# Side-chain swaps in a minibinder against Gene 22 protein

The target is Gene 22 protein, or possibly one domain of it. The site is a stretch of beta strands and neighboring loops that mixes hydrophobic and charged side chains.

Target sequence: MARMPRVQAVAAPILRSDPRLEGVTVTTWVPDVDFREFPMINLRRIGGTRNPNAPTLHTLPVVEMTAYTRDGLIETEELYETALEVLYDAVENGTQTPAGYLTSIFETMGATQFSSLYQDSWRIQGLIRLGVRRPRTTL

The starting binder is a helical design of 88 residues: SLTPEDRRLASNYMAHKQAFERLAREYASAGGDPRLFQRYMNRLWERAFALPDDASRNRFMRRAMRDLDQAVRALRRRAARRSGRGGQ

Folding the sequences together gives this model.
Amino acid sequence: MARMPRVQAVAAPILRSDPRLEGVTVTTWVPDVDFREFPMINLRRIGGTRNPNAPTLHTLPVVEMTAYTRDGLIETEELYETALEVLYDAVENGTQTPAGYLTSIFETMGATQFSSLYQDSWRIQGLIRLGVRRPRTTL
Amino acid sequence: SLTPEDRRLASNYMAHKQAFERLAREYASAGGDPRLFQRYMNRLWERAFALPDDASRNRFMRRAMRDLDQAVRALRRRAARRSGRGGQ
């Protein structure tokens, strides 16, 4: 049985390819402080389940999405909201990636400010449940 | 709308984030290198995420957080001894 794709393998290309996020570094793990490039979006799966109605075909991972800038709180909130808009649009449009596509998006915890451990940036993060399927087979 | 599972996950996430931030501050104040703390936490998260289900991840994280808390307390005790000697 083929494994379901990692949610980051679907969401990261969507974020990386959208012109609204041109110049933004998208990561799936937070780099050491010496190698961070800002502005940055990080995606970390923190939980979620398979869809019990279709457990081999559809997963519902929950992702921590974090926006980082050196510019200020408002700029970081705007970056976070832009990334959300890109994901909402990808769900609505059925945007395909080599790893699969997003079927749904639901914010389970809205944007919240957290302090940076290194005090090197402003941080806004939230939790988002993203439905994931493998690529469509008709192509 | 939020499901009971969504609320449980968000609540656990917030509790873990708060505990993590407290330990990070204590580690740094005891002279710990924040880079090492971050690398360790990233590795713990990667291991936890590799586990097959939420119950396994929660058990792993609870044990890891207890071990980390003990290590931070030991570092603080060591730093306190150096501070008491550092006036020479």

All structures and outcomes here are computed predictions, untested by experiment. Each variant is built on the best design so far, the incumbent, and compared with it. Swaps carry forward only when a variant becomes the incumbent.

## Helices 1 and 2 against the strands

E46D, in binder helix 2, is predicted to be tolerated, with no real change in rank. Glu46 only grazes target Trp29 and the shorter Asp has no lasting contact, so there seems to be little to lose.

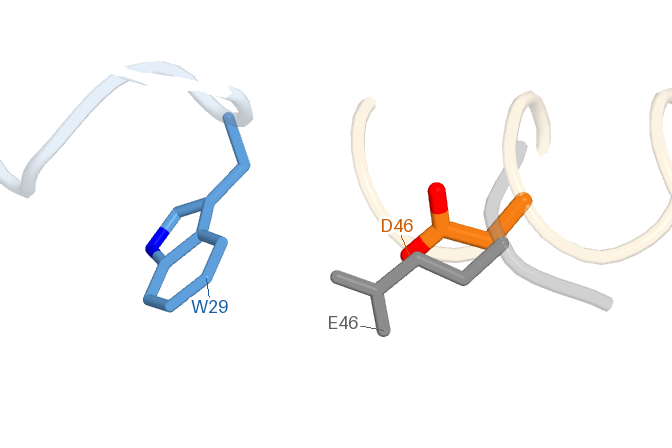
E46D beside target Trp29, with the old side chain in gray, the new one in orange and target residues in blue. Throughout, dashed lines are the polar contacts of just the one model drawn; the text counts only contacts that most of the models share.

Y13V, in helix 1, ranks lower. Binder Tyr13 lies against target Ile46, Glu64, Met109, Phe114 and Leu127, and hydrogen bonds to Glu64 and Gln125. With Val, the model cannot place the binder reliably. A short, branched side chain probably cannot span this largely hydrophobic patch, and it offers the polar partners nothing.

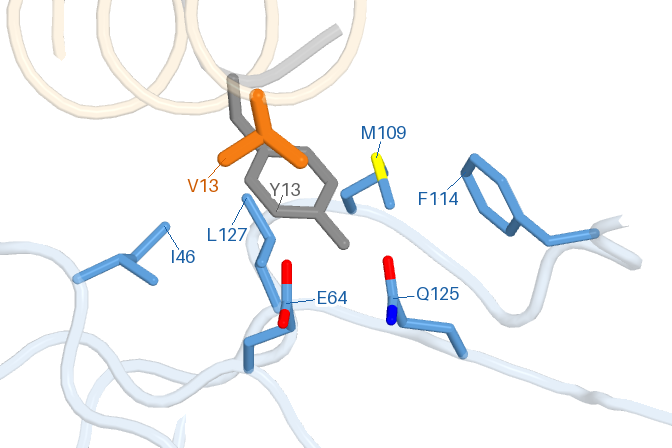
Y13V among target Ile46, Glu64, Met109, Phe114, Gln125 and Leu127.

Y13G with F37D is predicted to be severely damaging, and the binding geometry is again uncertain. Gly removes the ring and tends to loosen a helix, while Asp puts a charge in helix 2 where Phe37 brushes target Leu117. Either swap could contribute.

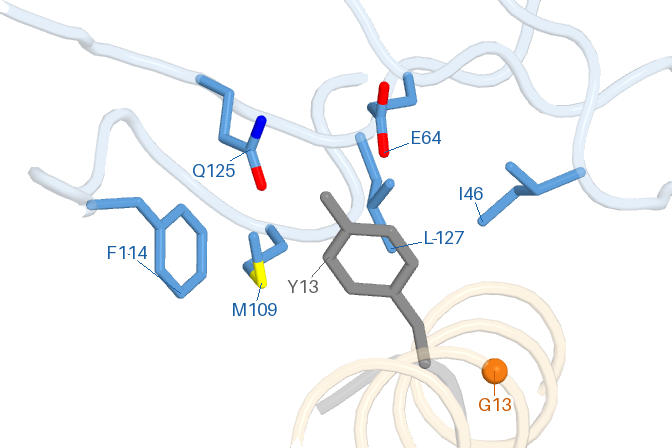
Y13G, laid onto the earlier design's pose, with target Ile46, Glu64, Met109 and Leu127.

The pair W45I and F49R ranks about level with the incumbent. In helix 2, Ile keeps only a trace of Trp45's packing against target Arg44, and position 49 trades target Arg45 for Trp29. Neither binder ring looks essential, though opposing effects could cancel.

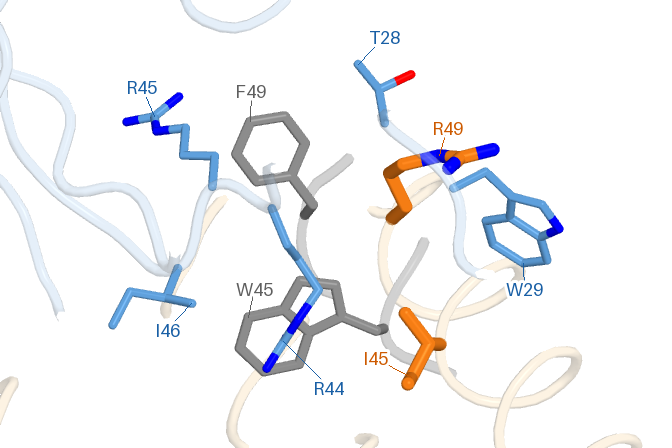
W45I and F49R near target Trp29, Arg44 and Arg45.

L9V makes the design far less likely to bind, by the model. Leu9, in helix 1, rests on target Ile46, Gly47 and Val62, while the variant has no dependable placement. Val is a carbon shorter and less comfortable in a helix, so hydrophobicity without the reach and shape of Leu is apparently insufficient.

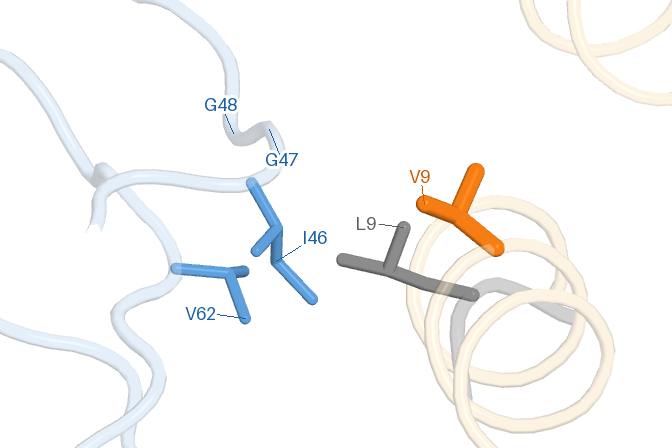
L9V facing target Ile46, Gly47, Gly48 and Val62.

F20E with F49R is superior by the score and becomes the incumbent. Neither Phe nor Glu at position 20 of helix 1 holds a steady contact, and Arg49 gives up packing on target Arg45 to sit near the like-charged Arg6. These local contacts do not explain the gain. Elsewhere, binder Glu21 picks up a hydrogen bond to the backbone of target Ser115, and binder Ala24 meets target Leu117. Helix 1 may settle better, but neither swap can take the credit alone.

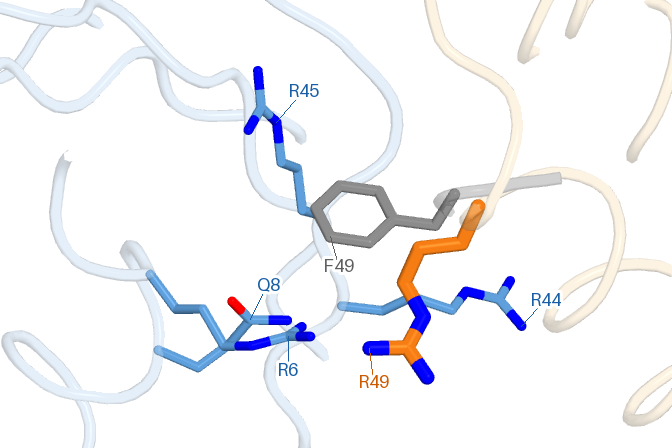
F49R with target Arg6, Gln8, Arg44 and Arg45.

## Helix 2 at the target loops, and the binder's flanks

Q38D is computed to be favorable and is carried forward. Binder Gln38 hydrogen bonds to target Arg36 and Tyr118, whereas Asp forms a salt bridge with Arg36 and touches Val33. Pairing the arginine with a full negative charge plausibly outweighs the lost tyrosine contact.

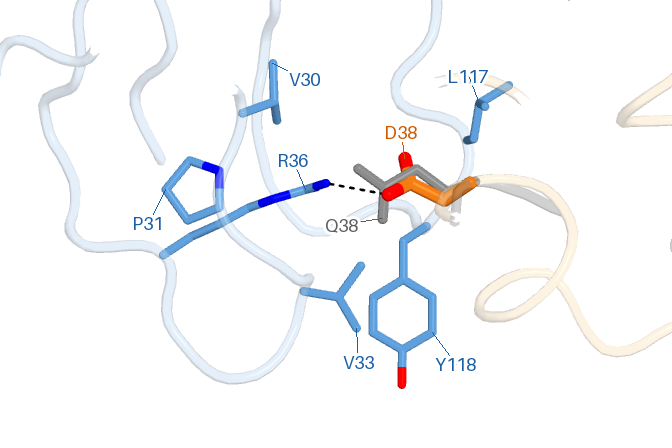
Q38D near target Val33, Arg36 and Tyr118.

Together, L2N and L9M rank far lower. In the binder's N-terminal loop, Leu2 covers target Phe106 and Thr108, but the polar Asn keeps only Phe106. Met9 keeps target Val62 and loses Ile46 and Gly47. Packing thins at both positions, so the cost cannot be assigned to one.

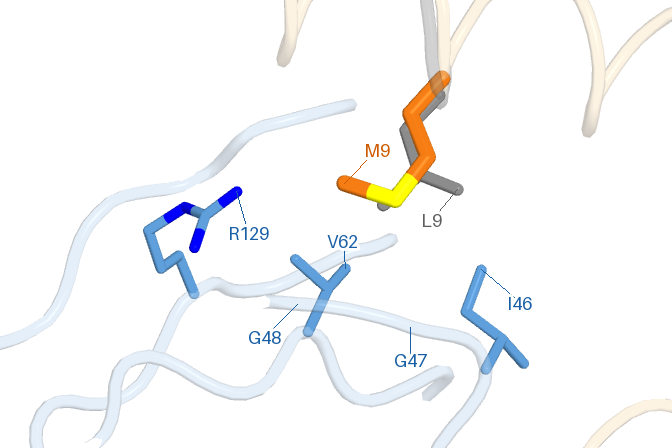
L9M beside target Ile46, Gly47, Val62 and Arg129.

S1N with R57K is computed to be neutral. The binder's first residue skims target Phe106 and Arg129 either way. In helix 3, Arg57 hydrogen bonds to the backbone of target Ile46 but lies near the positive Arg45, while Lys just brushes Ile46 and Gly47. Losing the bond may be offset by less repulsion.

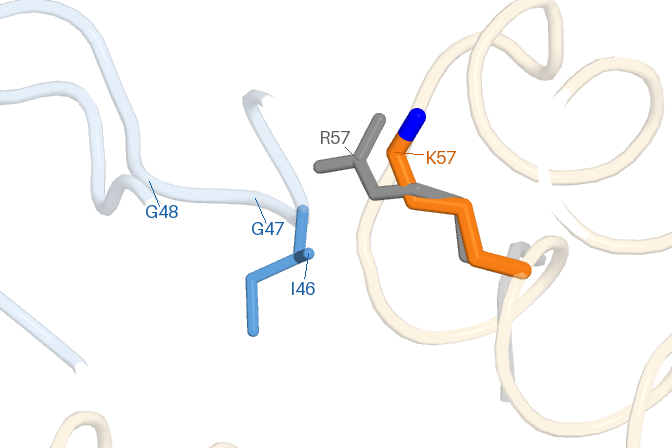
R57K next to target Ile46, Gly47 and Gly48.

E46D, now on the updated incumbent, is again predicted to be tolerated without being an improvement. Glu46 lightly touches target Arg44, and Asp leans on Trp29 instead. The length of this acid seems to matter little.

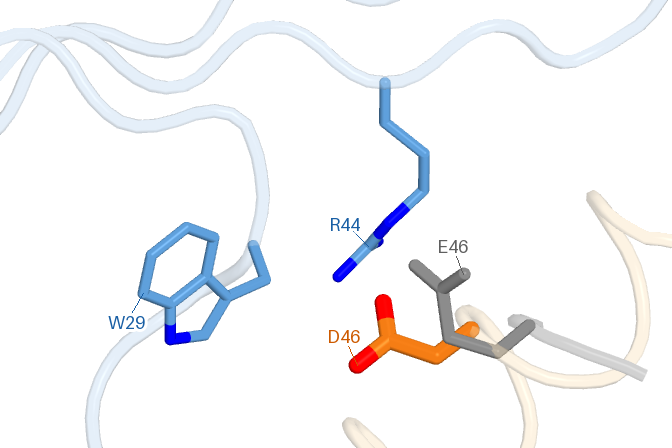
E46D with target Trp29 and Arg44.

R35W, in helix 2, is far inferior by the score. Binder Arg35 lies along target Val33 and Tyr118, hydrogen bonds to that tyrosine and forms a salt bridge with Asp34. Trp preserves only the packing, and the nearby bridge from binder Arg39 to target Asp32 also goes. This acidic loop appears to want a positive partner.

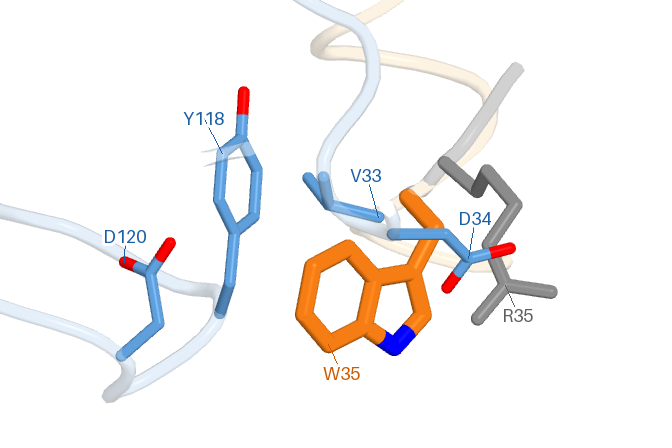
R35W against target Val33, Asp34, Tyr118 and Asp120.

W45I alone leaves the ranking essentially unchanged. Ile contacts target Arg44 as Trp does, while some hydrogen bonds are lost and some packing is gained elsewhere. A smaller hydrophobic side chain seems adequate here.

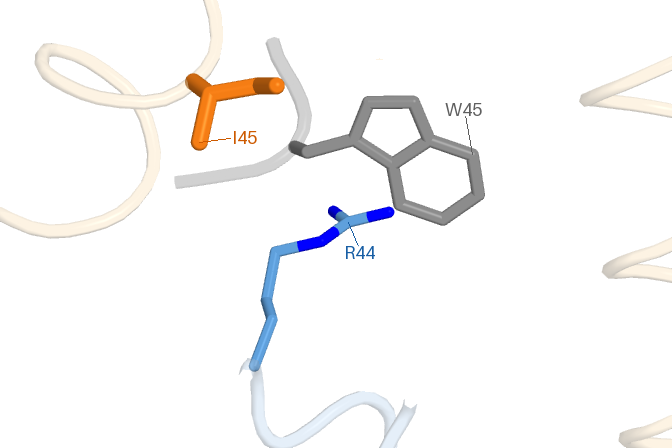
W45I beside target Arg44.

R35F is computed to be unfavorable. Phe sits against target Asp32 and Val33, but cannot make Arg35's salt bridge to Asp34 or its hydrogen bond to Tyr118. As with Trp, aromatic surface does not seem to compensate for the missing polar interactions.

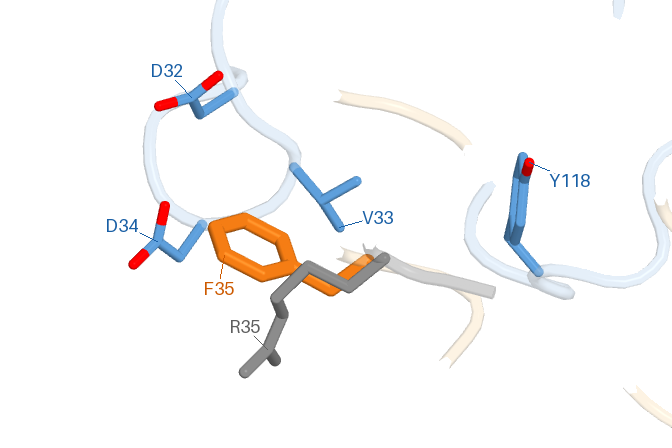
R35F with target Asp32, Val33, Asp34 and Tyr118.

## Across the strands and their edges

With D6A and F37R, the design is much less likely to bind, by the model, which finds no trustworthy arrangement for the complex. Asp6, in helix 1, touches target Thr108 and pairs with Arg129, a salt bridge Ala cannot make. Binder Phe37 rests on target Leu117 in this incumbent, a hydrophobic contact that Arg probably suits poorly. The two effects cannot be separated.

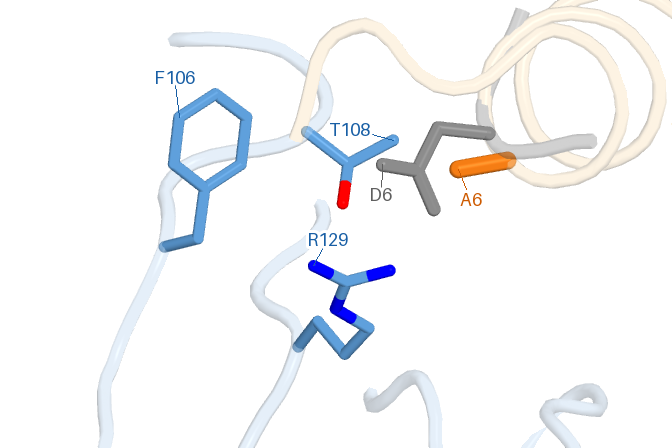
D6A near target Phe106, Thr108 and Arg129.

N42Q, in helix 2, ranks lower. Asn42 makes only glancing contact with target Val30, Arg36 and Arg44, whereas the longer Gln packs against Val30 and hydrogen bonds to its backbone. The contacts look richer, so they do not account for the drop.

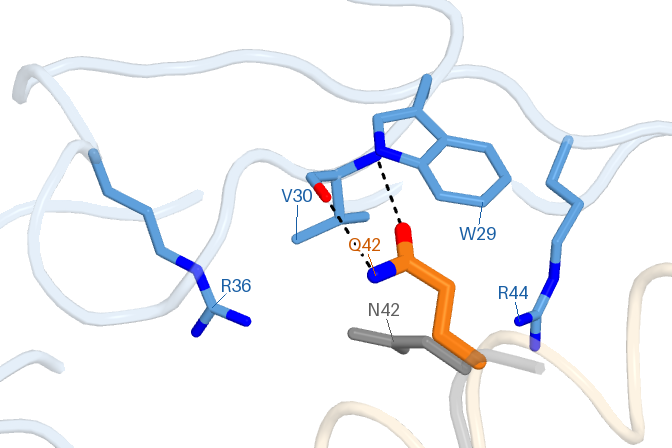
N42Q among target Trp29, Val30, Arg36 and Arg44.

L2W is predicted to be damaging. Trp meets the same target residues as Leu, Phe106 and Thr108, so its bulk gains no new partner. Binder Arg35 also loses its hydrogen bond to target Tyr118, but that happens with the tolerated W45I too, leaving the cause unclear.

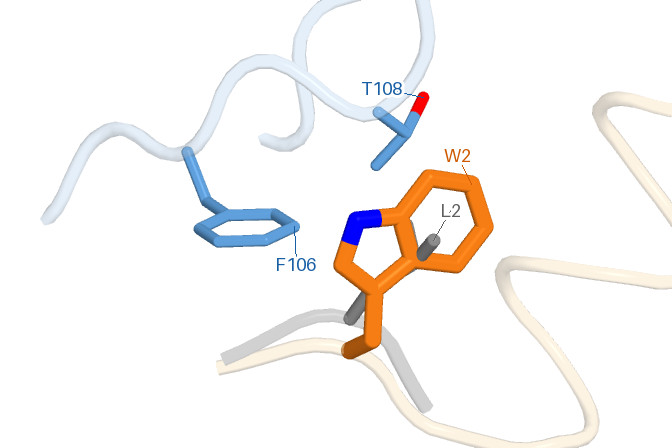
L2W at target Phe106 and Thr108.

Y13W is predicted to be strongly advantageous, and this variant becomes the incumbent. Trp retains Tyr's packing on target Ile46, Glu64, Met109 and Leu127 and its hydrogen bond to Glu64, while adding packing on Phe114 and Gln125. The hydrogen bond to Gln125 now comes from binder Lys17, and binder Glu20 gains a salt bridge with target Arg123. The larger indole probably fills the patch better while still offering a hydrogen bond donor, which fits the poorer results with Val and Gly.

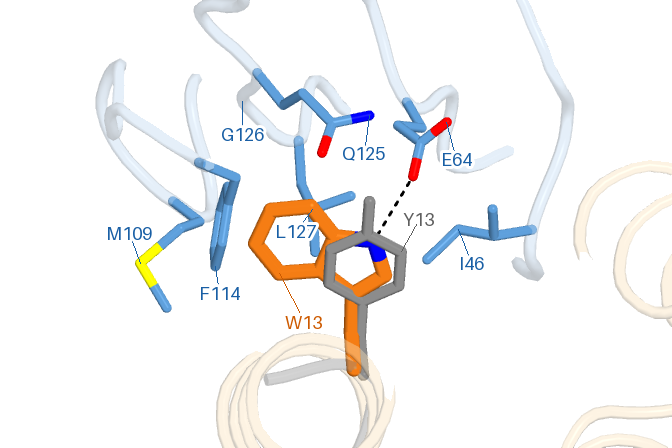
Y13W among target Ile46, Glu64, Met109, Phe114, Gln125 and Leu127.

W45R combined with R49A is inferior by the score. The new binder Arg45 still lies against target Arg44 but brings a like charge to it. Ala49 loses Arg49's packing on target Arg45, along with its proximity to Arg6. Binder Asn42's hydrogen bond to target Arg44 and binder Glu20's salt bridge also disappear. Repulsion at position 45 is a reasonable suspect, since Ile is tolerated there, but neither swap is tried alone.

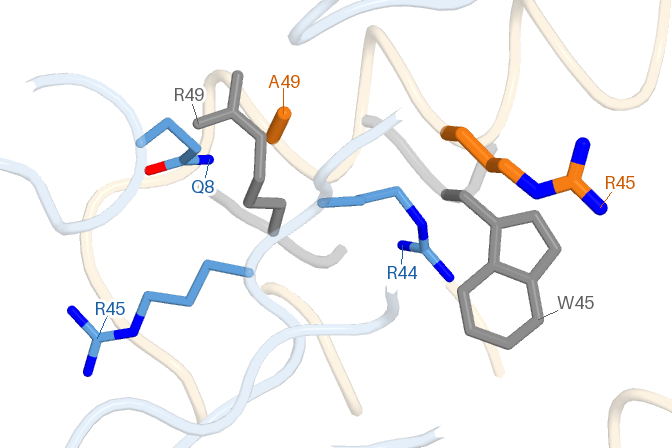
W45R and R49A near target Gln8, Arg44 and Arg45.

## The whole interface

The best design overall carries Y13W, F20E, Q38D and F49R, and ranks far higher than the start, with a confidently predicted interface.

Final sequence: SLTPEDRRLASNWMAHKQAEERLAREYASAGGDPRLFDRYMNRLWERARALPDDASRNRFMRRAMRDLDQAVRALRRRAARRSGRGGQ

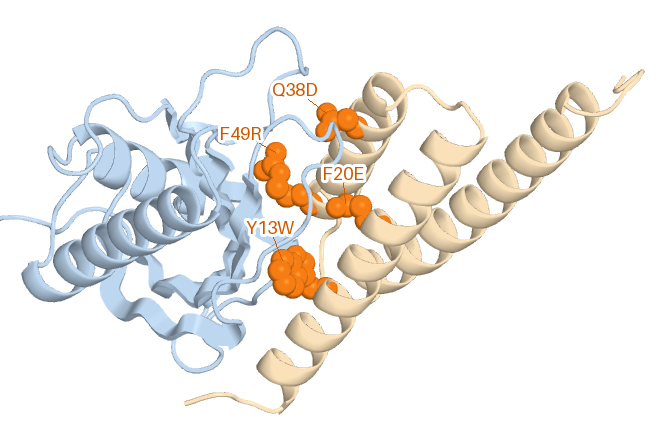
The final complex, with the target in pale blue, the binder in pale orange and the side chains from Y13W, F20E, Q38D and F49R as orange spheres.

The predictions favor a binder that covers the target's hydrophobic strand surface with closely fitting side chains. Position 13 wants a large aromatic that can hydrogen bond to target Glu64, with Trp ahead of Tyr. Leu is the best residue tried at position 9, over target Ile46, Gly47 and Val62, and at position 2, over Phe106 and Thr108.

Around that core, they favor complementary charges, most clearly binder Arg35 against target Asp34 and binder Asp38 against target Arg36. Binder Asp6 and Glu20 pair with target Arg129 and Arg123, though no variant isolates either. There is more latitude at binder position 45, which accepts Trp or Ile, at 46, which accepts either acid, and apparently at 1 and 57.

The swaps to avoid, by these predictions, are smaller side chains at binder positions 9 and 13, aromatics at 35, Trp at 2 and Gln at 42. A charge at 37, or a positive one at 45 beside target Arg44, also looks risky, although that evidence comes only from paired swaps.